# Editing a minibinder against flavodoxin

The target is flavodoxin from an unclassified Clostridium.

Target sequence: MMKINVIYYSSTGNTKKMAELIASGAKENGAEVNLFTMDSASENEIKDCDIVLLGSPAMGAENLEETEVEPFIESIEGEVSGKKMILFGSYGWGGGAFMDEWEQRMEDNGAELLEKSVVVKGEPEGEDSDKLVELGRRISK

Starting binder sequence: QFTLDDLRRLLYYLNKQRKYYEGESADEIIKEGLRKLGINPDLVEVIESPDDTEATIRFKGEDGEDVDVVLPASVLNYSDEEIDRLVRKYQ

Here is the predicted structure of the unmutated complex.
């Protein structure tokens, strides 16, 4: 049975909704899917799964959040070599540019990014919601 | 009347508030900043680019003509000196 961990930070709920949509799609194929917030996860949740998804919104001028997200990423960077990973997140202003740097950072530490990261402006709805559910279906096959 | 000095004050304020913005659009950020500064937000129009990477603040200048100031999202990280330089381009 495939095991998928989805680990995210969310303040206004947009990234949380993205995480839940992905999880719902992955569960359709019988994968074990666990959701964690970054303040409840550690390197164990990175290691103890077949695929890890990390989610975070853009903060400020397209940066990662400094008090929970950045420390979490720093704490697990040593554990991502060879790890199958997907990144996702929401933005408001800046077009989601924060994701390009985040992708490069994870790849530099050895993560295997399975697909282009998914960014959504604001709350995921309609086509964006469908794409997130389908992502879950696709990775859990 | 919205002035270039009002614009400078706005950009300084937004820079100091930047770590509190999550998921807000440029329109929301700019209009809330104007309200916090006691400036009537109806004095400007905020026009967001289709790719969300830029926002234009449009307002009436002294001659009654539209003044369009194009702001990249990175403006939230500009130093005071960079803000001053940006504003001087529009005098």
């Amino acid at each position: 049975m495939m095991k998928i961990n989805v680990i995210y930070y969310s303040s206004t709920g947009n990234t949380k909704k993205m995480a839940e949509l992905i999880a719902s799609g992955a569960k359709e194929n019988g994968a074990e899917v666990n959701l964690f917030t970054m303040d409840s996860a550690s390197e164990n949740e990175i290691k103890d799964c077949d695929i890890v998804l990390l989610g975070s919104p853009a903060m400020g001028a397209e940066n990662l959040e400094e008090t929970e997200v950045e420390p979490f990423i720093e704490s697990i960077e040593g554990e991502v070599s060879g790890k199958k990973m997907i990144l996702f997140g929401s933005y408001g202003w800046g077009g989601g540019a924060f994701m390009d740097e985040w992708e490069q950072r994870m790849e530099d530490n050895g993560a295997e990014l399975l697909e282009k990261s998914v960014v959504v402006k604001g709350e995921p709805e309609g086509e964006d919601s469908d794409k997130l559910v389908e992502l879950g279906r696709r990775i859990s096959k | 009347q919205f002035t270039l000095d009002d614009l400078r004050r706005l950009l300084y304020y937004l820079n100091k508030q930047r770590k509190y913005y999550e998921g807000e659009s440029a329109d929301e950020i700019i209009k809330e900043g104007l309200r916090k500064l006691g400036i009537n937000p109806d004095l400007v129009e905020v026009i967001e680019s289709p790719d969300d990477t830029e926002a234009t603040i449009r307002f009436k200048g002294e001659d009654g003509e539209d003044v369009d100031v194009v702001l990249p999202a990175s403006v939230l990280n500009y130093s005071d000196e960079e803000i001053d330089r940006l504003v001087r381009k529009y005098q």

All structures and effects described here were computed from models of the binding interface, not measured.

## Trial 1: S25F + A26L

S25F + A26L was predicted to be deleterious. Binder loop residue Ser25 had grazed target Gly92, and Ala26, in helix 2, had rested against target Trp93. The variant could not be placed reliably, perhaps because the larger side chains lacked room.

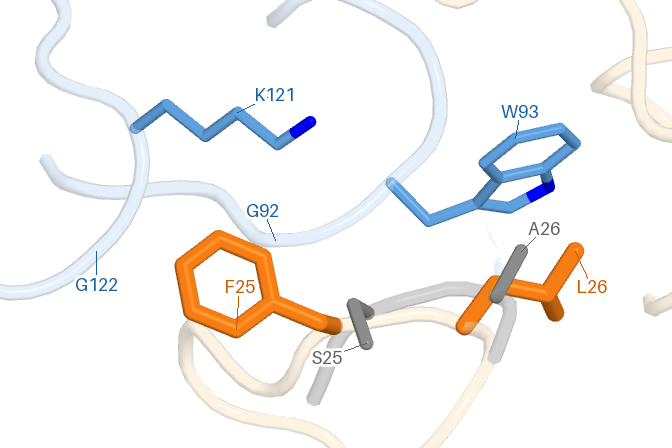
S25F and A26L near target Gly92 and Trp93, with old side chains gray, new ones orange and target residues blue. Throughout, dashed lines are the polar contacts of just the one model drawn; only those that persist from model to model count as bonds in the text.

## Trial 2: E22K + D52R

With E22K + D52R, predicted affinity fell sharply. Binder Glu22 had hydrogen-bonded to target Ser11, while Asp52, in another loop, had hydrogen-bonded to target Tyr91 and formed a salt bridge with Lys121. No dependable pose emerged. Both charges were reversed, and arginine may have repelled the lysine.

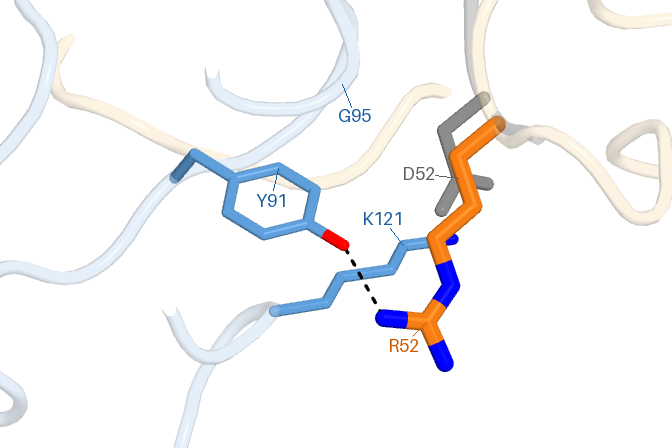
D52R with target Tyr91, Gly95 and Lys121.

## Trial 3: S25T + D52W

S25T + D52W made the design less likely to bind, by the model. Threonine added little bulk beside target Gly92, but tryptophan removed the charge that had paired with target Lys121. That seemed the likelier problem, although the pose was too uncertain to tell.

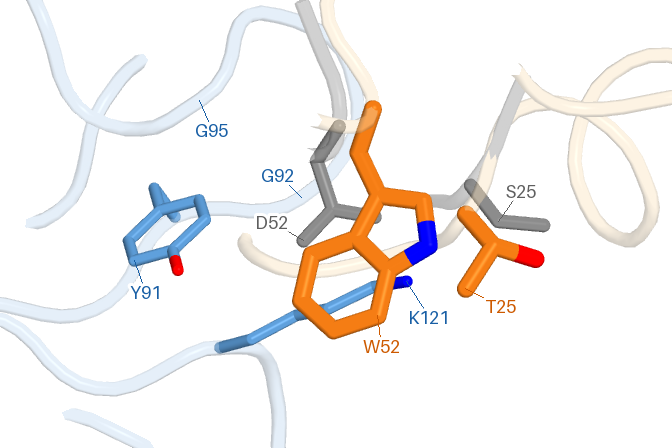
D52W and S25T near target Tyr91, Gly92 and Lys121.

## Trial 4: E48Y + L76Y

E48Y + L76Y was predicted to destabilize the complex severely. Binder Glu48, on strand 1, had also paired with target Lys121, and Leu76, in helix 3, had lain against target Ala61 and Trp93. The model found no convincing arrangement. Either the lost charge or the bulkier ring at 76 could have been responsible.

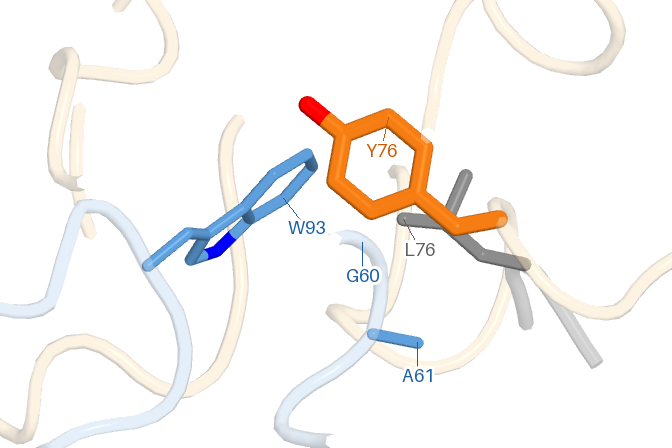
L76Y with target Gly60, Ala61 and Trp93.

## Trial 5: G23Q + D52S

G23Q + D52S was predicted to be neutral, and the starting design remained the incumbent. Binder Gly23 had only skimmed the target, whereas glutamine hydrogen-bonded to target Thr12 and reached Asn14, Pro57, Ser90 and Tyr91. Binder Ser52 lost contact with Tyr91 and traded the Lys121 salt bridge for a hydrogen bond. A gain at one site may have offset a loss at the other.

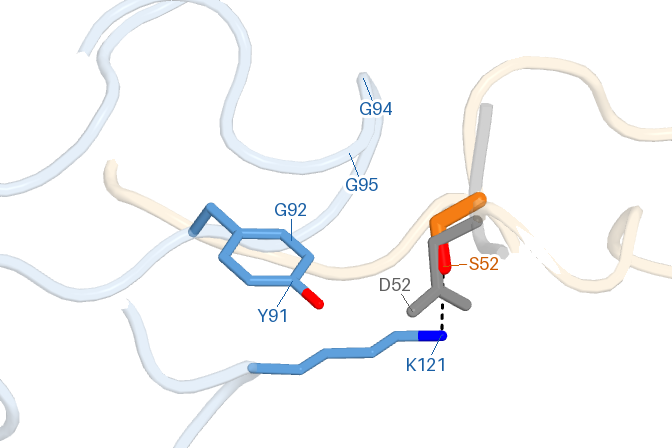
D52S with target Tyr91, Gly94 and Lys121.

## Trial 6: A26I + D52G

Predicted affinity fell with A26I + D52G. Isoleucine put a branched side chain where alanine had met target Trp93, and glycine left no side chain to engage target Tyr91 or Lys121. Without a trustworthy pose, the effects could not be separated.

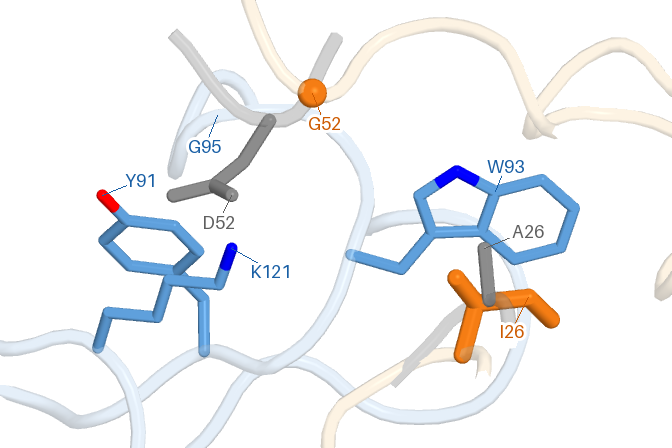
D52G and A26I near target Tyr91, Trp93 and Lys121.

## Trial 7: Y21F + A73V

Y21F + A73V was predicted to be beneficial and became the incumbent. Binder loop residue 21 kept its backbone hydrogen bond to target Gly60, which required no ring hydroxyl. In helix 3, Ala73 had touched only target Trp93, but valine also reached Ala61 and Gly94. This fuller nonpolar packing plausibly explained the gain, though neither edit was tested alone.

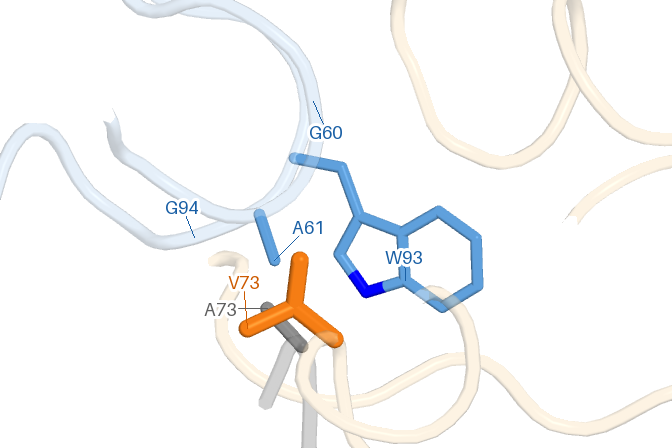
A73V with target Ala61, Trp93 and Gly94.

## Trial 8: E22M + G23D

With E22M + G23D, predicted affinity rose sharply, and both edits were carried into the new incumbent. Binder Met22 gave up glutamate's hydrogen bonds and lay against target Ser11, Met59 and Glu65. Binder Asp23 filled the space beside the former glycine, hydrogen-bonding to target Thr12, Asn14 and Ser90, with a backbone bond to Ala58. These hydroxyl and amide donors are natural partners for a carboxylate. Binder Lys19 also settled against target Met59.

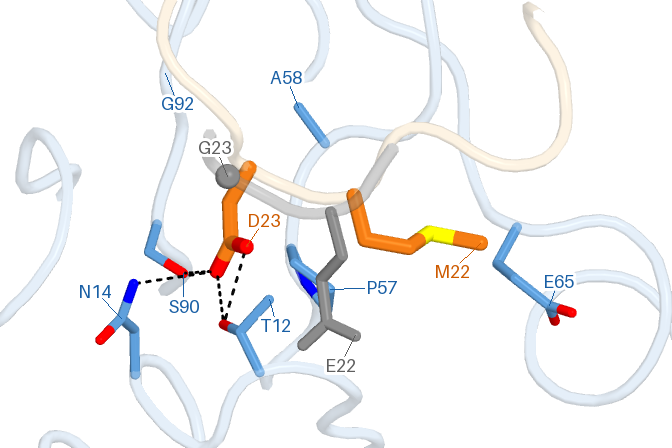
E22M and G23D with target Thr12, Asn14, Glu65 and Ser90.

## Trial 9: D23T + L76R

D23T + L76R left the design much less likely to bind, by the model, and its pose was unresolved. Threonine probably could not reproduce aspartate's bonds to target Thr12, Asn14 and Ser90. Arginine also brought charge to the nonpolar spot that leucine had filled beside target Ala61 and Trp93.

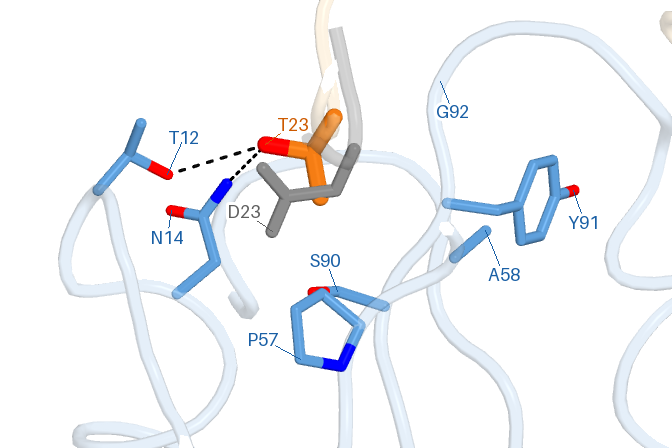
D23T with target Thr12, Asn14 and Ser90.

## Trial 10: F21Y + M22E

The double reversion F21Y + M22E left predicted affinity about unchanged, and the incumbent stayed. Binder Tyr21 kept the backbone bond to target Gly60, and Glu22 hydrogen-bonded to target Ser11 and Thr12 while losing methionine's contact with Glu65. Unless the reversions cancelled each other, this pointed to Val73 and Asp23 as the main sources of the earlier gains.

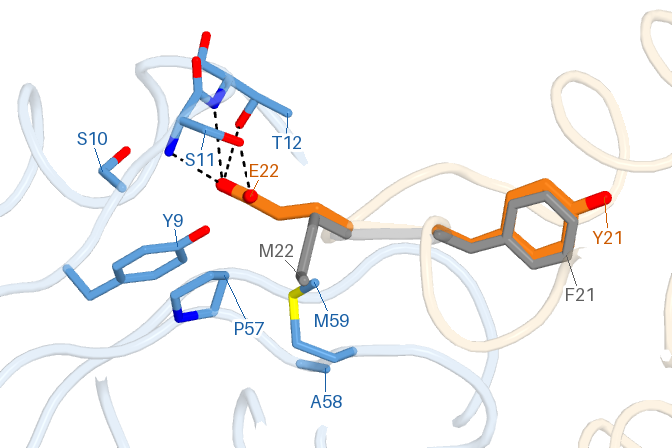
M22E and F21Y with target Ser11, Thr12 and Met59.

## Trial 11: D23L + V75I

D23L + V75I was predicted to be strongly deleterious. Leucine offered no side-chain hydrogen bonds to the polar target pocket around Asp23, while isoleucine enlarged a helix 3 residue that had touched target Trp93. I suspected the leucine, but there was no reliable structure to check.

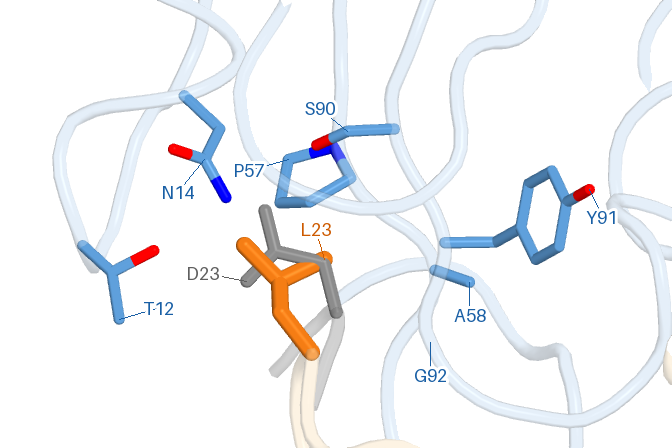
D23L with target Thr12, Asn14 and Ser90.

## Trial 12: D52G + V73P

Predicted affinity dropped steeply with D52G + V73P. Binder Gly52 retained the backbone bond to target Gly94 but lost Tyr91 and Lys121. Binder Pro73 still met target Trp93 and Gly94 but no longer Ala61, and the backbone bond from binder Glu24 to Trp93 disappeared. Both edits removed contacts, so both may have contributed.

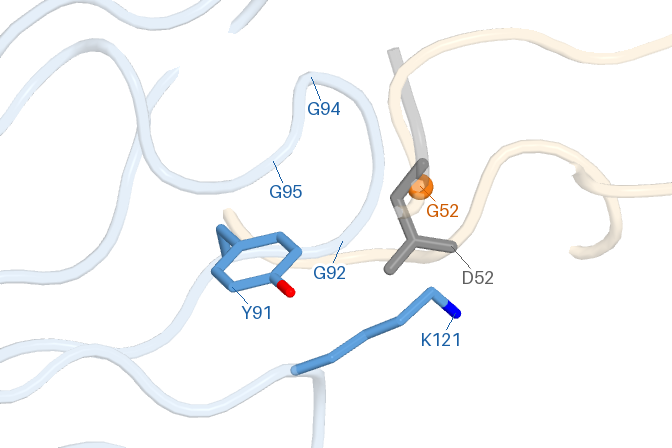
D52G with target Tyr91, Gly94 and Lys121.

## Trial 13: D51N + N77H

D51N + N77H was predicted to destabilize the complex greatly. Binder loop residue 51 still only brushed target Gly95, and His77, in helix 3, made fuller contact with target Ala61 than asparagine had. Binder Lys19 lost target Met59, and Leu76 lost Gly60. These modest changes did not explain so large an effect.

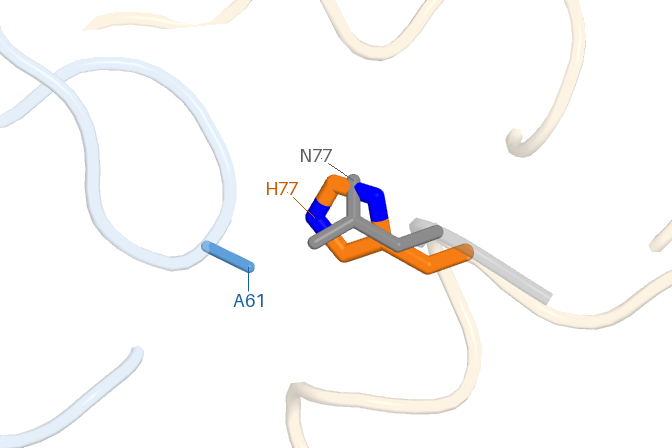
N77H with target Ala61.

## Trial 14: D23N + D51E

By the model, D23N + D51E was far less likely to bind. Binder Asn23 still hydrogen-bonded to target Asn14 and Ser90 but lost Thr12, Pro57 and Ala58, while Glu51 stayed peripheral. Binder Lys19, in helix 1, also lost target Met59 and its salt bridge to Glu66. Since asparagine nearly matches aspartate in shape, this suggested that the pocket favored the charge.

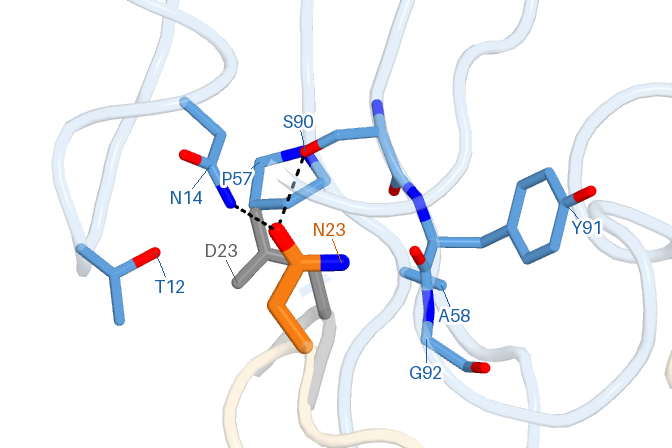
D23N with target Thr12, Asn14 and Ser90.

## Trial 15: R18L + L76W

R18L + L76W brought a large fall in predicted affinity. Binder Arg18, in helix 1, had skirted target Met59 and Gly60, and leucine made no lasting contact. Binder Trp76 kept target Trp93 but lost Gly60 and Ala61, as though too bulky for leucine's niche. Binder Lys19 again let go of target Met59 and Glu66.

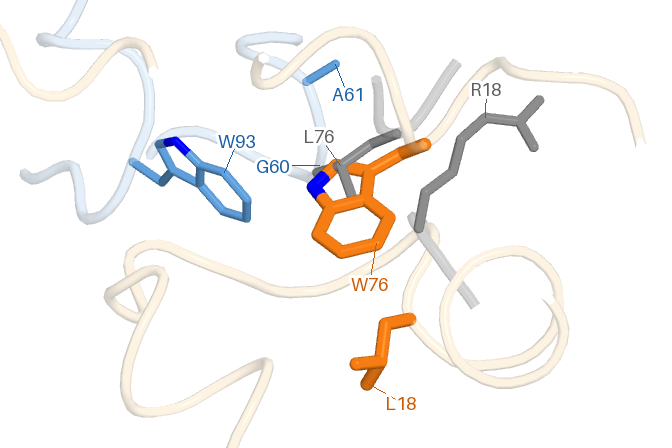
L76W and R18L with target Gly60, Ala61 and Trp93.

## Trial 16: F21Y + D23E

F21Y + D23E was predicted to be highly deleterious. Binder Tyr21 behaved as in trial 10, which directed suspicion to Glu23. It kept the hydrogen bonds to target Thr12, Asn14 and Ser90 but lost the Tyr91 contact and the backbone bond to Ala58. The extra methylene probably displaced the loop, so charge alone seemed insufficient.

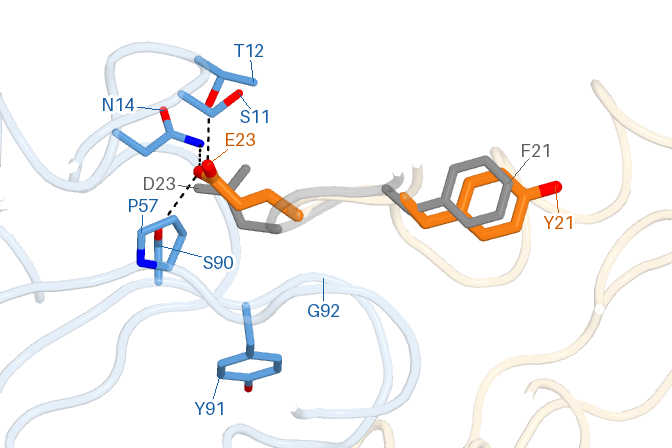
D23E and F21Y with target Thr12, Asn14, Ser90 and Tyr91.

## Trial 17: K19H + A55F

Predicted affinity fell markedly with K19H + A55F. Histidine, shorter and mostly uncharged, lost lysine's salt bridge to target Glu66 and scarcely reached Met59. Binder Phe55, on strand 2, met target Trp93 as alanine had. Binder Ile30 and Val73 gained contacts with that tryptophan, but Asp23, Glu24 and Asp52 lost backbone bonds to the target, suggesting that the ring had shifted the fit.

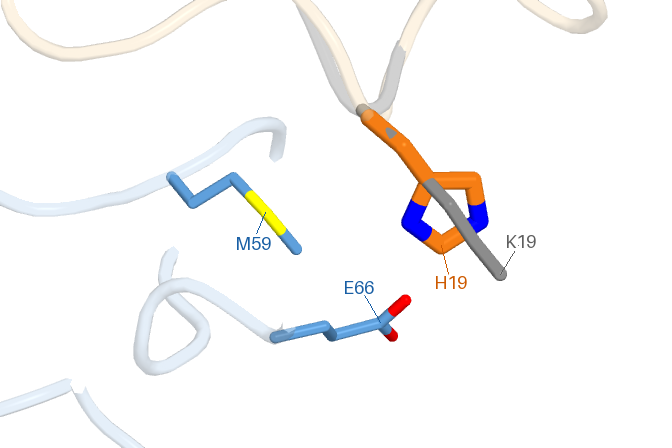
K19H with target Met59 and Glu66.

## Trial 18: V73Q + N77V

V73Q + N77V was predicted to destabilize the complex. Binder Gln73 kept valine's contacts and added hydrogen bonds to the backbone of target Gly60 and Trp93, while Val77 stayed marginal beside Ala61. However, binder Asp23 and Glu24 lost their backbone bonds to the target, which may have outweighed the additions.

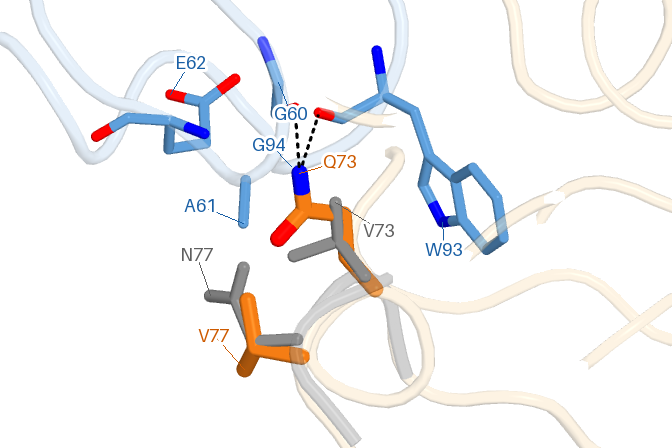
V73Q and N77V with target Gly60, Ala61 and Trp93.

## Trial 19: D52R + V73I

D52R + V73I made binding much less likely, by the model. Binder Arg52 still lay against target Tyr91 and Lys121, but lost the hydrogen bond and salt bridge and put like charges together. Binder Ile73 additionally reached target Glu62, while Glu24 lost its backbone bond to Trp93. The charge reversal seemed the likelier cause, though it was not isolated.

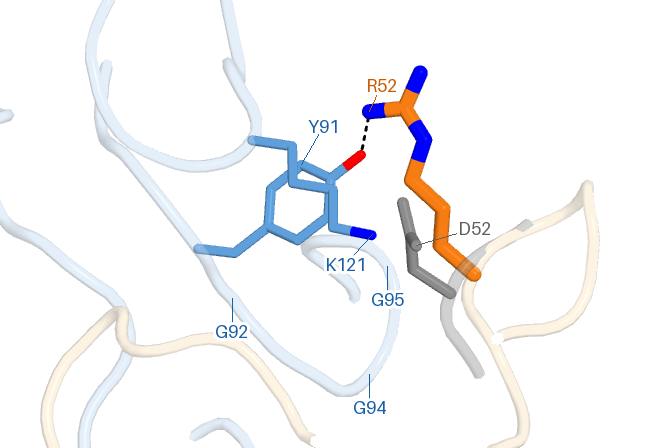
D52R with target Tyr91, Gly94 and Lys121.

## The final design and what the target wants

The best design came from trial 8 and carried Y21F + E22M + G23D + A73V. Its modelled interface was confident and its predicted affinity far above that of the start.

Final binder sequence: QFTLDDLRRLLYYLNKQRKYFMDESADEIIKEGLRKLGINPDLVEVIESPDDTEATIRFKGEDGEDVDVVLPVSVLNYSDEEIDRLVRKYQ

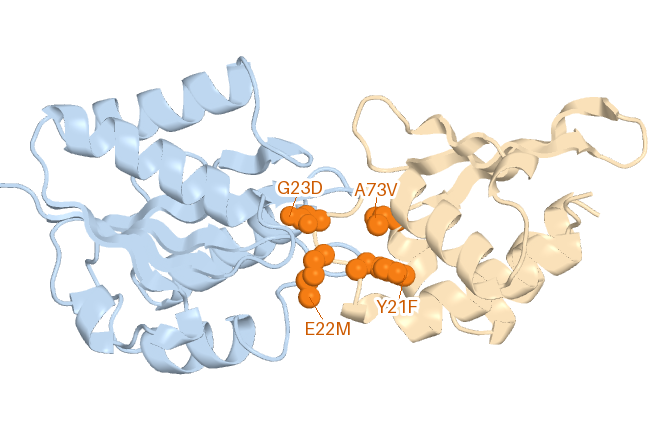
The final complex, with the target pale blue, the binder pale orange and side chains that differ from the start as orange spheres.

The predictions favored a short, negatively charged side chain at binder position 23, bonded to target Thr12, Asn14 and Ser90. Every design that replaced this aspartate fared far worse, even with asparagine or glutamate. Its neighbors were more permissive, with Phe21 and Met22 scoring about as well as Tyr21 and Glu22.

Around target Trp93, the models favored compact nonpolar side chains: binder Ala26, Ile29, Ala55, Leu71, Val73, Val75 and Leu76. Growing position 73 from alanine to valine accompanied a gain, but other enlargements in this cluster appeared only in poorer designs.

Complementary charges completed the interface, with binder Glu48 and Asp52 facing target Lys121 and binder Lys19 facing target Glu66. Serine at 52 was tolerated alongside Gln23, whereas designs with glycine, tryptophan or arginine there all did worse. Because edits came in pairs, these assignments remain inferences, but the predictions favor keeping those charges, avoiding extra bulk around Trp93 and preserving the backbone hydrogen bonds to the target's loops.